Designing a minibinder against toxin HigB-2

A leucine sits on a helix of toxin HigB-2, from Pseudomonadota, with an arginine beside it and several isoleucines nearby. This is the target surface for a 72-residue minibinder. Each effect described here is judged from a modelled interface, so structures and outcomes alike are computed rather than measured.

Target sequence: MQYHTSMTYDQPMLTIVETRLFKNLVSDYWSEDERGEFCSWLANNPDSGDVIPGSGSCRKVRWKRQGSGKSGGVRIIYYNRLANGEIWLLTIYAKSAQENIPSHILKAIKEAIDHA

Starting binder: DDIKIVFPFAGAISDDKDEFYDYAKRNGIEIYNISDAFDFLLKAAKDNGIFDKYDPKTVIEAVAYFLLKYLQ

Here is the predicted structure of the unmutated complex.
């Protein structure tokens, strides 16, 4: 490698923060291993989710469970607080249960959490 | 009456969503979708002094949990 010097820092370390809402829902969908795999991936891919218009910058990302061919994937709603180096997981749901959560609901959840 | 309001916020109530829709109807509220249910539950919480006892984060998360767990 020809540039050991002067790399200030790698990207800031991003911390996954799970909200109480997410924690209460996630065991319906994931084992601890799947949860850890997703969180590691998201910490390295914070911008992969699509921004949900009208949600206060919440993002939706789809995640397929490995070895699960019978049910589709899940949707994870999250938002980035990059000034704090944080990614906040708001909720998780199956595509068959709810394809879209209305954006005003997501915004209300995010705003309550941001001001707590 | 108090039990029904508290139970949705605690997330430990009957998973009988027909009873929830019947309760809303008895109070003159028609619920057609999750957005209407969310607004109704937040208004009910406000009208019953729930925000005086719990912070807004707790109330909103309890309502969202109920909607996402039981009313879909």
């Amino acid at each position: 490698m020809q540039y050991h010097t002067s790399m200030t820092y790698d990207q800031p370390m991003l911390t996954i923060v799970e909200t109480r809402l997410f924690k209460n829902l996630v065991s319906d969908y994931w084992s601890e291993d799947e949860r850890g795999e997703f969180c590691s991936w998201l910490a390295n891919n914070p911008d992969s989710g699509d921004v949900i218009p009208g949600s206060g910058s919440c993002r939706k990302v789809r995640w397929k469970r490995q070895g699960s061919g019978k049910s589709g994937g899940v949707r994870i709603i999250y938002y980035n607080r990059l000034a704090n180096g944080e990614i906040w997981l708001l909720t998780i749901y199956a595509k068959s249960a709810q394809e879209n959560i209305p954006s005003h609901i997501l915004k209300a959840i995010k705003e309550a959490i941001d001001h707590a | 009456d108090d039990i029904k309001i508290v139970f949705p916020f605690a997330g430990a109530i009957s998973d009988d969503k027909d009873e929830f829709y019947d309760y809303a109807k008895r109070n003159g509220i028609e619920i057609y979708n999750i957005s209407d249910a969310f607004d109704f539950l937040l208004k009910a919480a406000k009208d019953n002094g729930i925000f005086d006892k719990y912070d807004p984060k707790t109330v909103i998360e309890a309502v969202a949990y109920f909607l996402l767990k039981y009313l879909q």

Every swap is made in the binder, on the best design so far, called the parent sequence.

Trial 1. Phenylalanine goes in place of Ile3, in the first helix. The starting binder has no reliable placement on the target, so its residues have no contacts to describe. Swapped into the parent sequence, the larger ring leaves predicted binding about the same, and it is not kept.

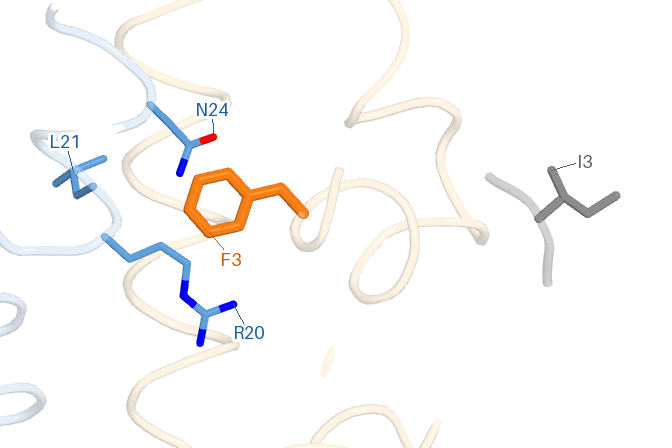
Phenylalanine (orange) in place of Ile3 (gray), with target Arg20, Leu21 and Asn24 (blue) and the old binder laid onto the new pose. Each close-up shows one of several predicted models, with close polar atoms joined by dashes; some don't hold up in repeat predictions, and the text doesn't count them.

Trial 2. Arginine in place of Tyr65 trades an aromatic ring in the fourth helix for a positive charge. The takeaway is that predicted binding deteriorates. Neither version docks convincingly, so the cause stays open.

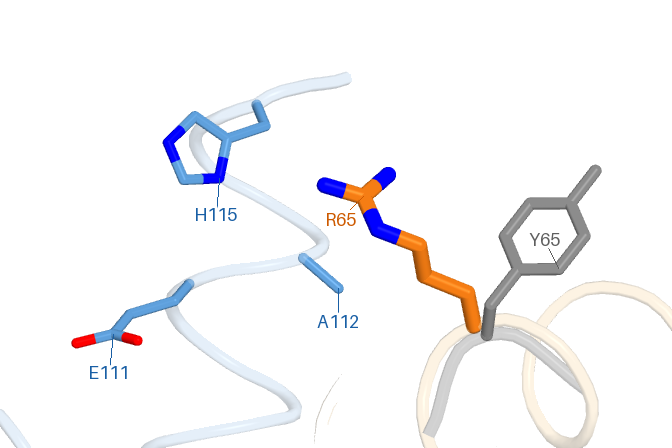
Arginine in place of Tyr65, with target Glu111, Ala112 and His115.

Trial 3. Phenylalanine in place of Ile3 is paired with leucine in place of Ile60, in the fourth helix. Against the parent sequence, the computed outcome is a wash. The binder's position remains uncertain, and neither swap is kept.

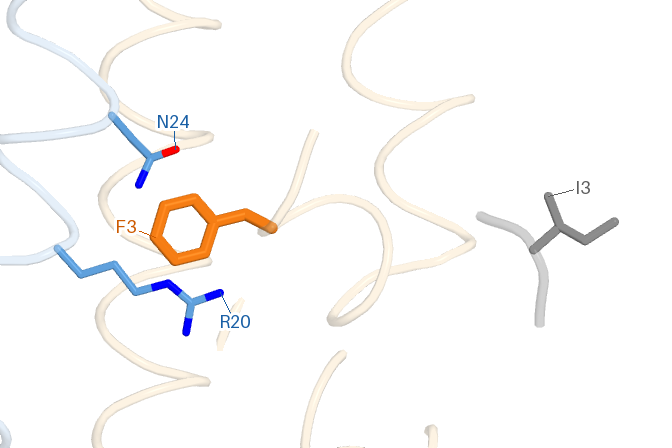
Phenylalanine in place of Ile3, with target Arg20 and Asn24.

Trial 4. Asparagine in place of Ile34 makes a hydrophobic position in the third helix polar. The swap impairs predicted binding, with no trustworthy contacts to say why.

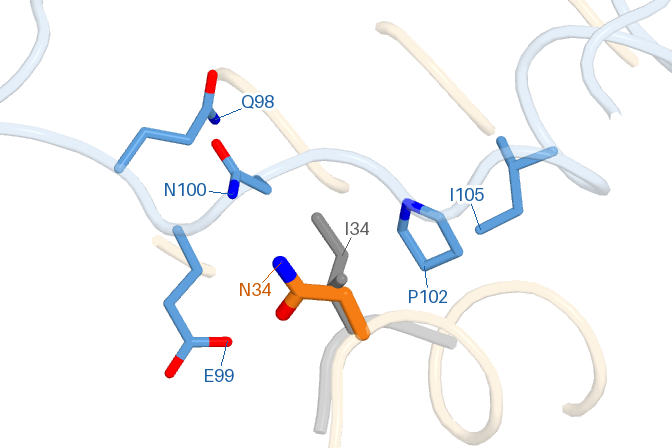
Asparagine in place of Ile34, with target Gln98, Glu99 and Pro102.

Trial 5. The fourth helix takes isoleucine in place of Val63 and glutamine in place of Leu68. Modelled binding weakens. The pose is still unresolved, and the two effects cannot be separated.

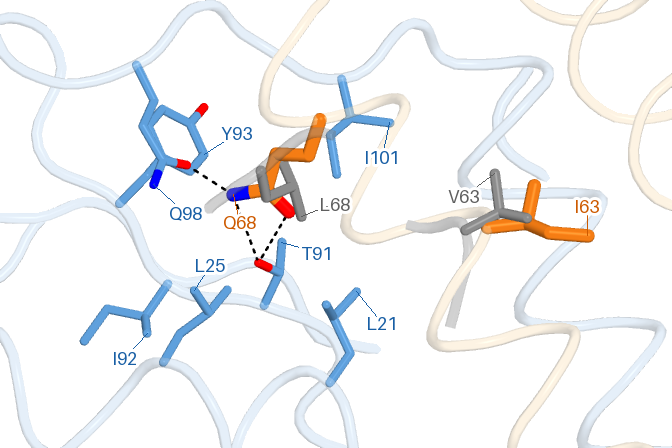
Isoleucine in place of Val63 and glutamine in place of Leu68, with target Leu21, Leu25, Thr91 and Ile92.

Trial 6. Tryptophan in place of Leu68 puts a bulky ring on the fourth helix. The predicted outcome is a loss, again without a dependable structure to interpret.

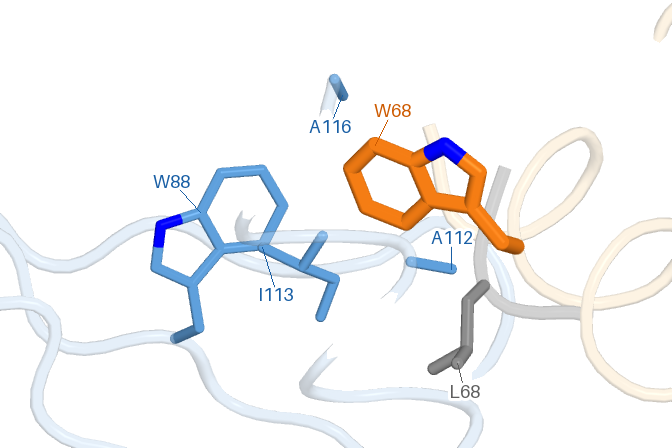
Tryptophan in place of Leu68, with target Trp88, Ala112 and Ile113.

Trial 7. Methionine in place of Phe38 exchanges a rigid ring in the third helix for a flexible chain. This lowers computed binding, and the binder still has no settled position.

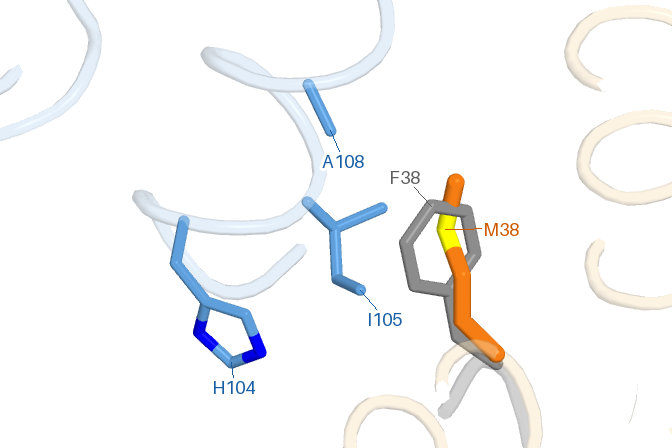
Methionine in place of Phe38, with target His104, Ile105 and Ala108.

Trial 8. Glycine in place of Asp39 removes a charge from the same helix. Predicted binding deteriorates. Glycine may loosen the helix, though there is no credible pose to check this against.

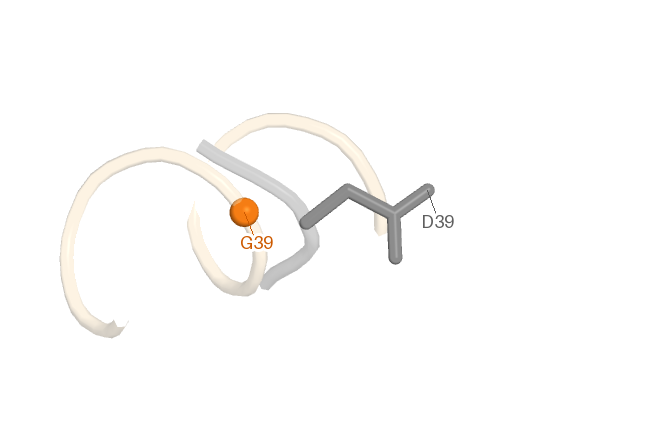
Glycine in place of Asp39, with no target residue close enough to draw.

Trial 9. Still on the starting binder, the fourth helix takes leucine in place of Ala64 and glutamine in place of Leu68. The predicted outcome is a large gain, and this becomes the parent sequence. The binder now has a well-defined pose. Its Leu64 lies against target Leu21 and Ile105, while its Gln68 rests on target Leu25 and hydrogen-bonds to Thr91 and the backbone of Ile92. Leucine plausibly bridges two target helices where alanine is too short, and the amide may fix the binder against the strand. Glutamine brought no gain alongside Ile63 in trial 5, but leucine is untested alone, so the credit belongs to the pair.

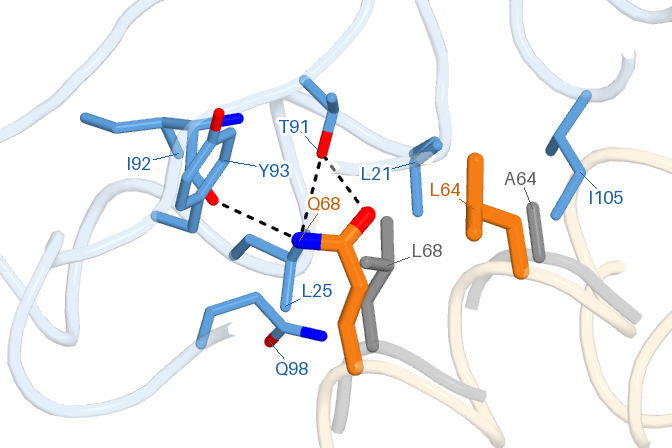
Leucine in place of Ala64 and glutamine in place of Leu68, with target Leu21, Leu25, Thr91, Ile92 and Ile105.

Trial 10. Valine goes in place of Phe38, which leans on target Ile105, and lysine in place of Glu61, which touches target Leu21 and Ile109. Together they sharply impair predicted binding, and the defined pose disappears. Valine may be too short to cover the isoleucine, or lysine may be repelled by target Arg20.

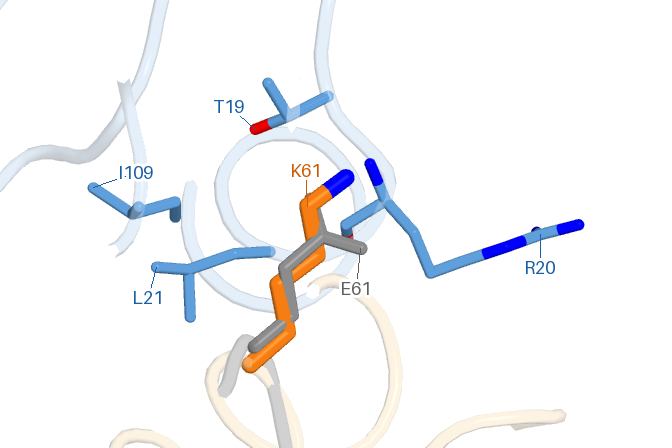
Lysine in place of Glu61, laid onto the earlier pose, with target Arg20, Leu21 and Ile109.

Trial 11. Phenylalanine in place of Ile3 and leucine in place of Ile60 return. In the parent sequence, Ile3 meets target Arg20 and Asn24, and Ile60 meets target Ala108 and Ile109. Modelled binding improves, and both swaps carry forward. Phe3 additionally reaches target Leu21, while Leu60 keeps the same partners. Binder Glu61 leaves target Ile109 and hydrogen-bonds to the backbone of Arg20 and Leu21, and binder Leu64 picks up target Ile101. This pair made no difference in trial 3, which suggests that such packing adjustments count only once the binder is seated.

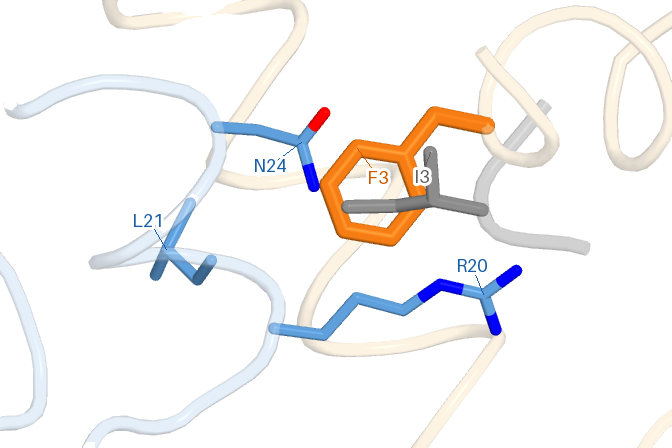
Phenylalanine in place of Ile3, with target Arg20, Leu21 and Asn24.

Trial 12. Aspartate goes in place of Ser35, which hydrogen-bonds to target His104, and tyrosine in place of Glu61, which holds the target backbone at Arg20 and Leu21. The computed outcome is a large loss, leaving no reliable placement. Tyrosine probably cannot mimic a carboxylate accepting bonds from backbone amides, although the aspartate could also be responsible.

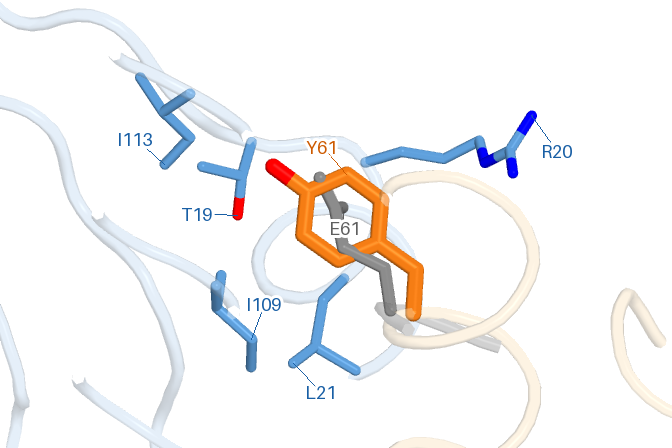
Tyrosine in place of Glu61, with target Arg20, Leu21 and Ile109.

Trial 13. Glutamine goes in place of Phe3, which covers target Arg20, Leu21 and Asn24, and histidine in place of Ile34, which sits against target Pro102. The swaps severely weaken predicted binding. Gln3 makes only a hydrogen bond from its backbone to target Asn24, His34 touches and hydrogen-bonds to target Gln98, and binder Glu61 loses its bonds to the target backbone. The new polar contacts apparently cannot repay what is lost.

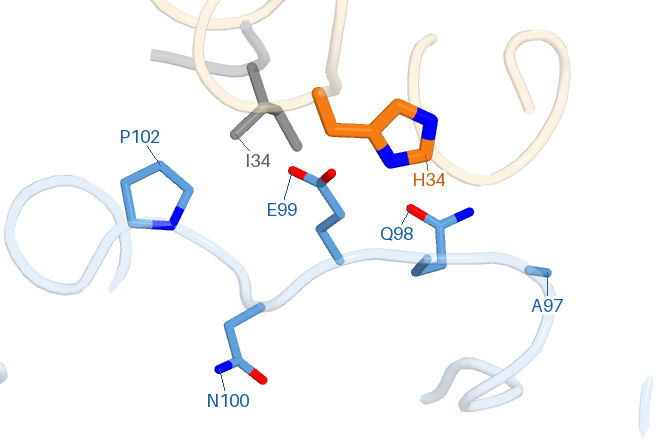
Histidine in place of Ile34, with target Gln98, Glu99 and Pro102.

Trial 14. Arginine goes in place of Asp39, which only grazes target His104. Predicted binding deteriorates. Arg39 finds no lasting partner, and binder Leu60 loses touch with target Ala108. Since glycine also fared worse here, aspartate may support the binder's own structure, something its slight target contact would not reveal.

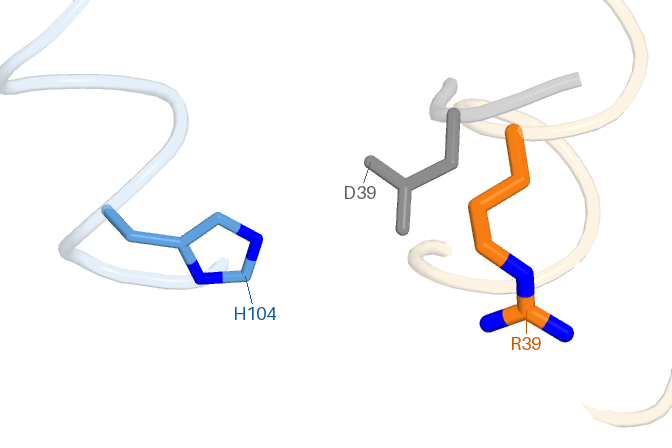
Arginine in place of Asp39, with target His104.

Trial 15. Glutamate goes in place of Phe38, the partner of target Ile105, and arginine in place of Glu61, the partner of target Arg20 and Leu21. The modelled outcome is a large loss, and the docking becomes uncertain. A charge likely suits the isoleucine poorly, and arginine cannot accept hydrogen bonds as glutamate does. Every swap of Glu61 has come with a second change, however, so its importance remains an inference.

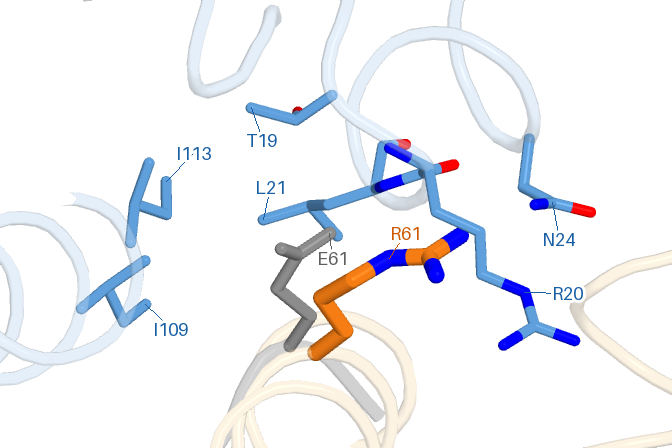
Arginine in place of Glu61, laid onto the earlier pose, with target Arg20, Leu21 and Asn24.

Trial 16. Glycine goes in place of Ala12, a loop residue with no consistent target contact. The swap boosts predicted binding and joins the parent sequence. Gly12 has no steady partner either, but binder Gln68 now touches target Ile101, and binder Gln72 hydrogen-bonds to the backbone of target Glu99. A more permissive loop may let the helices settle differently.

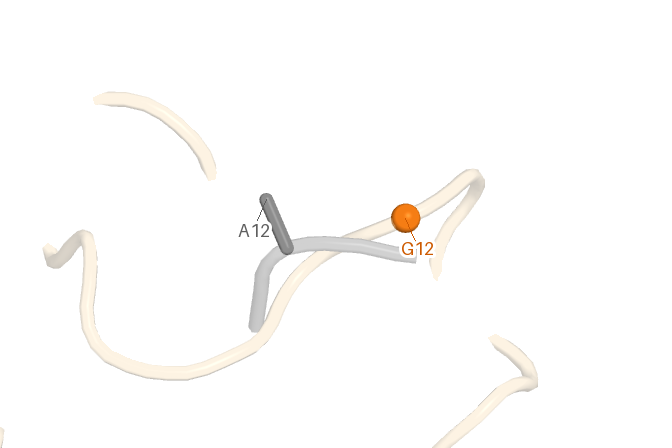
Glycine in place of Ala12, with no target residue close enough to draw.

Trial 17. Tyrosine goes in place of Ile34, which nestles against target Glu99 and Pro102 and bonds to Glu99 through its own backbone. Computed binding declines. The ring contacts target Gln98, Ile101 and Pro102 but gives up Glu99. The contacts gained in trial 16 also go, as does a salt bridge from binder Asp2 to target Arg20. Taken with asparagine and histidine earlier, this suggests that the target loop prefers a compact aliphatic side chain.

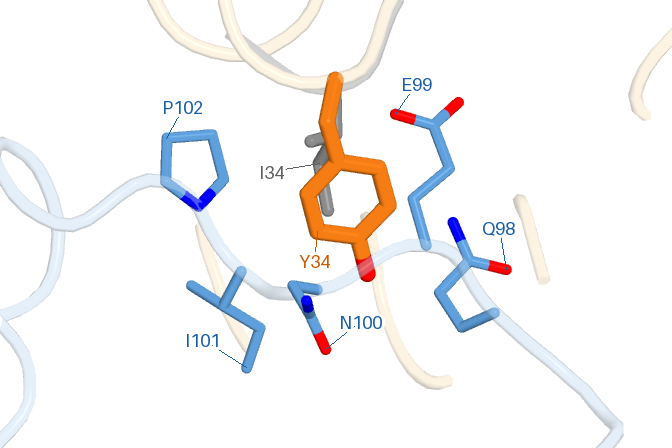
Tyrosine in place of Ile34, with target Gln98, Glu99, Ile101 and Pro102.

Trial 18. Isoleucine goes in place of Leu67, a fourth-helix residue with no regular partner on the target. The predicted outcome is a gain, and the swap is kept. Ile67 also stays out of the interface. Binder Ile34 adds target Ile101 and binder Lys57 adds target Ala116, while the contacts gained in trial 16 disappear. Repacking within the binder is plausible, but the contacts alone do not explain the gain.

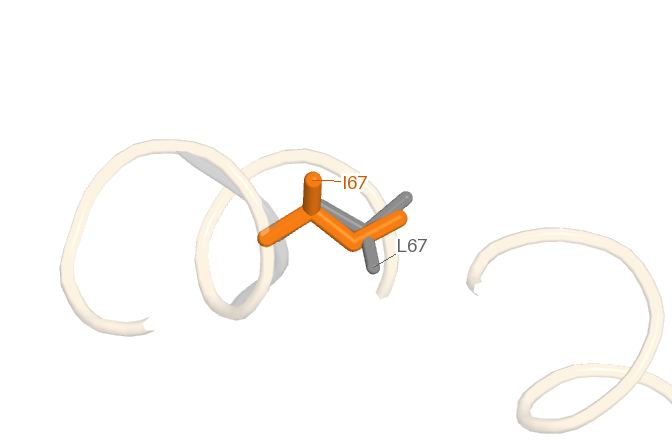
Isoleucine in place of Leu67, with no target residue close enough to draw.

The best design overall carries Phe3, Gly12, Leu60, Leu64, Ile67 and Gln68. Its interface is confidently modelled, and it is predicted to bind far better than the start.

Final binder: DDFKIVFPFAGGISDDKDEFYDYAKRNGIEIYNISDAFDFLLKAAKDNGIFDKYDPKTVLEAVLYFIQKYLQ

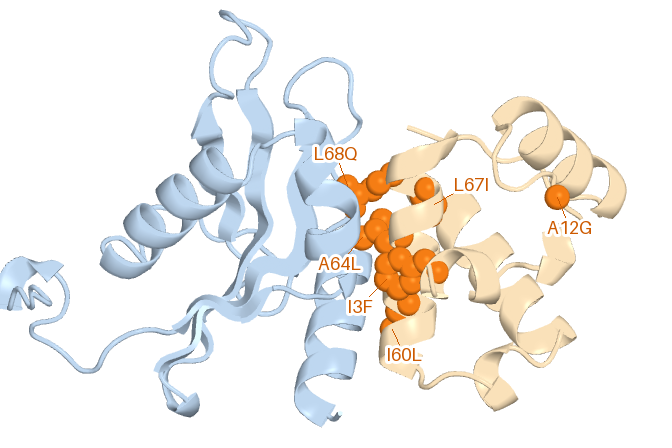
The final complex, with the target pale blue, the binder pale orange and the side chains that differ from the start as orange spheres.

The predictions favor a hydrophobic centre built around target Leu21, Ile101, Ile105 and Ile109, all reached by leucine at binder position 64. Around it, the binder's aromatic Phe3 and Tyr65 cover target Leu21 and Asn24, and its Phe38 covers target Ile105. Aliphatic side chains suit position 60, against target Ala108 and Ile109, and position 34, against the target's Pro102 loop.

At the rim, they favor polar groups with specific partners: Gln68 for target Thr91 and the Ile92 backbone, Glu61 for the target backbone at Arg20 and Leu21, and Ser35 for target His104. Binder Asp2 and Lys69 form salt bridges with target Arg20 and Asp28, though neither is varied here. Away from the interface, Gly12 and Ile67 are preferred. The predictions argue against polar or bulky residues at binder position 34, giving up the ring at 38, and glycine or arginine at 39. On the evidence of paired swaps only, they also discourage glutamine at 3 and a positive or aromatic side chain at 61.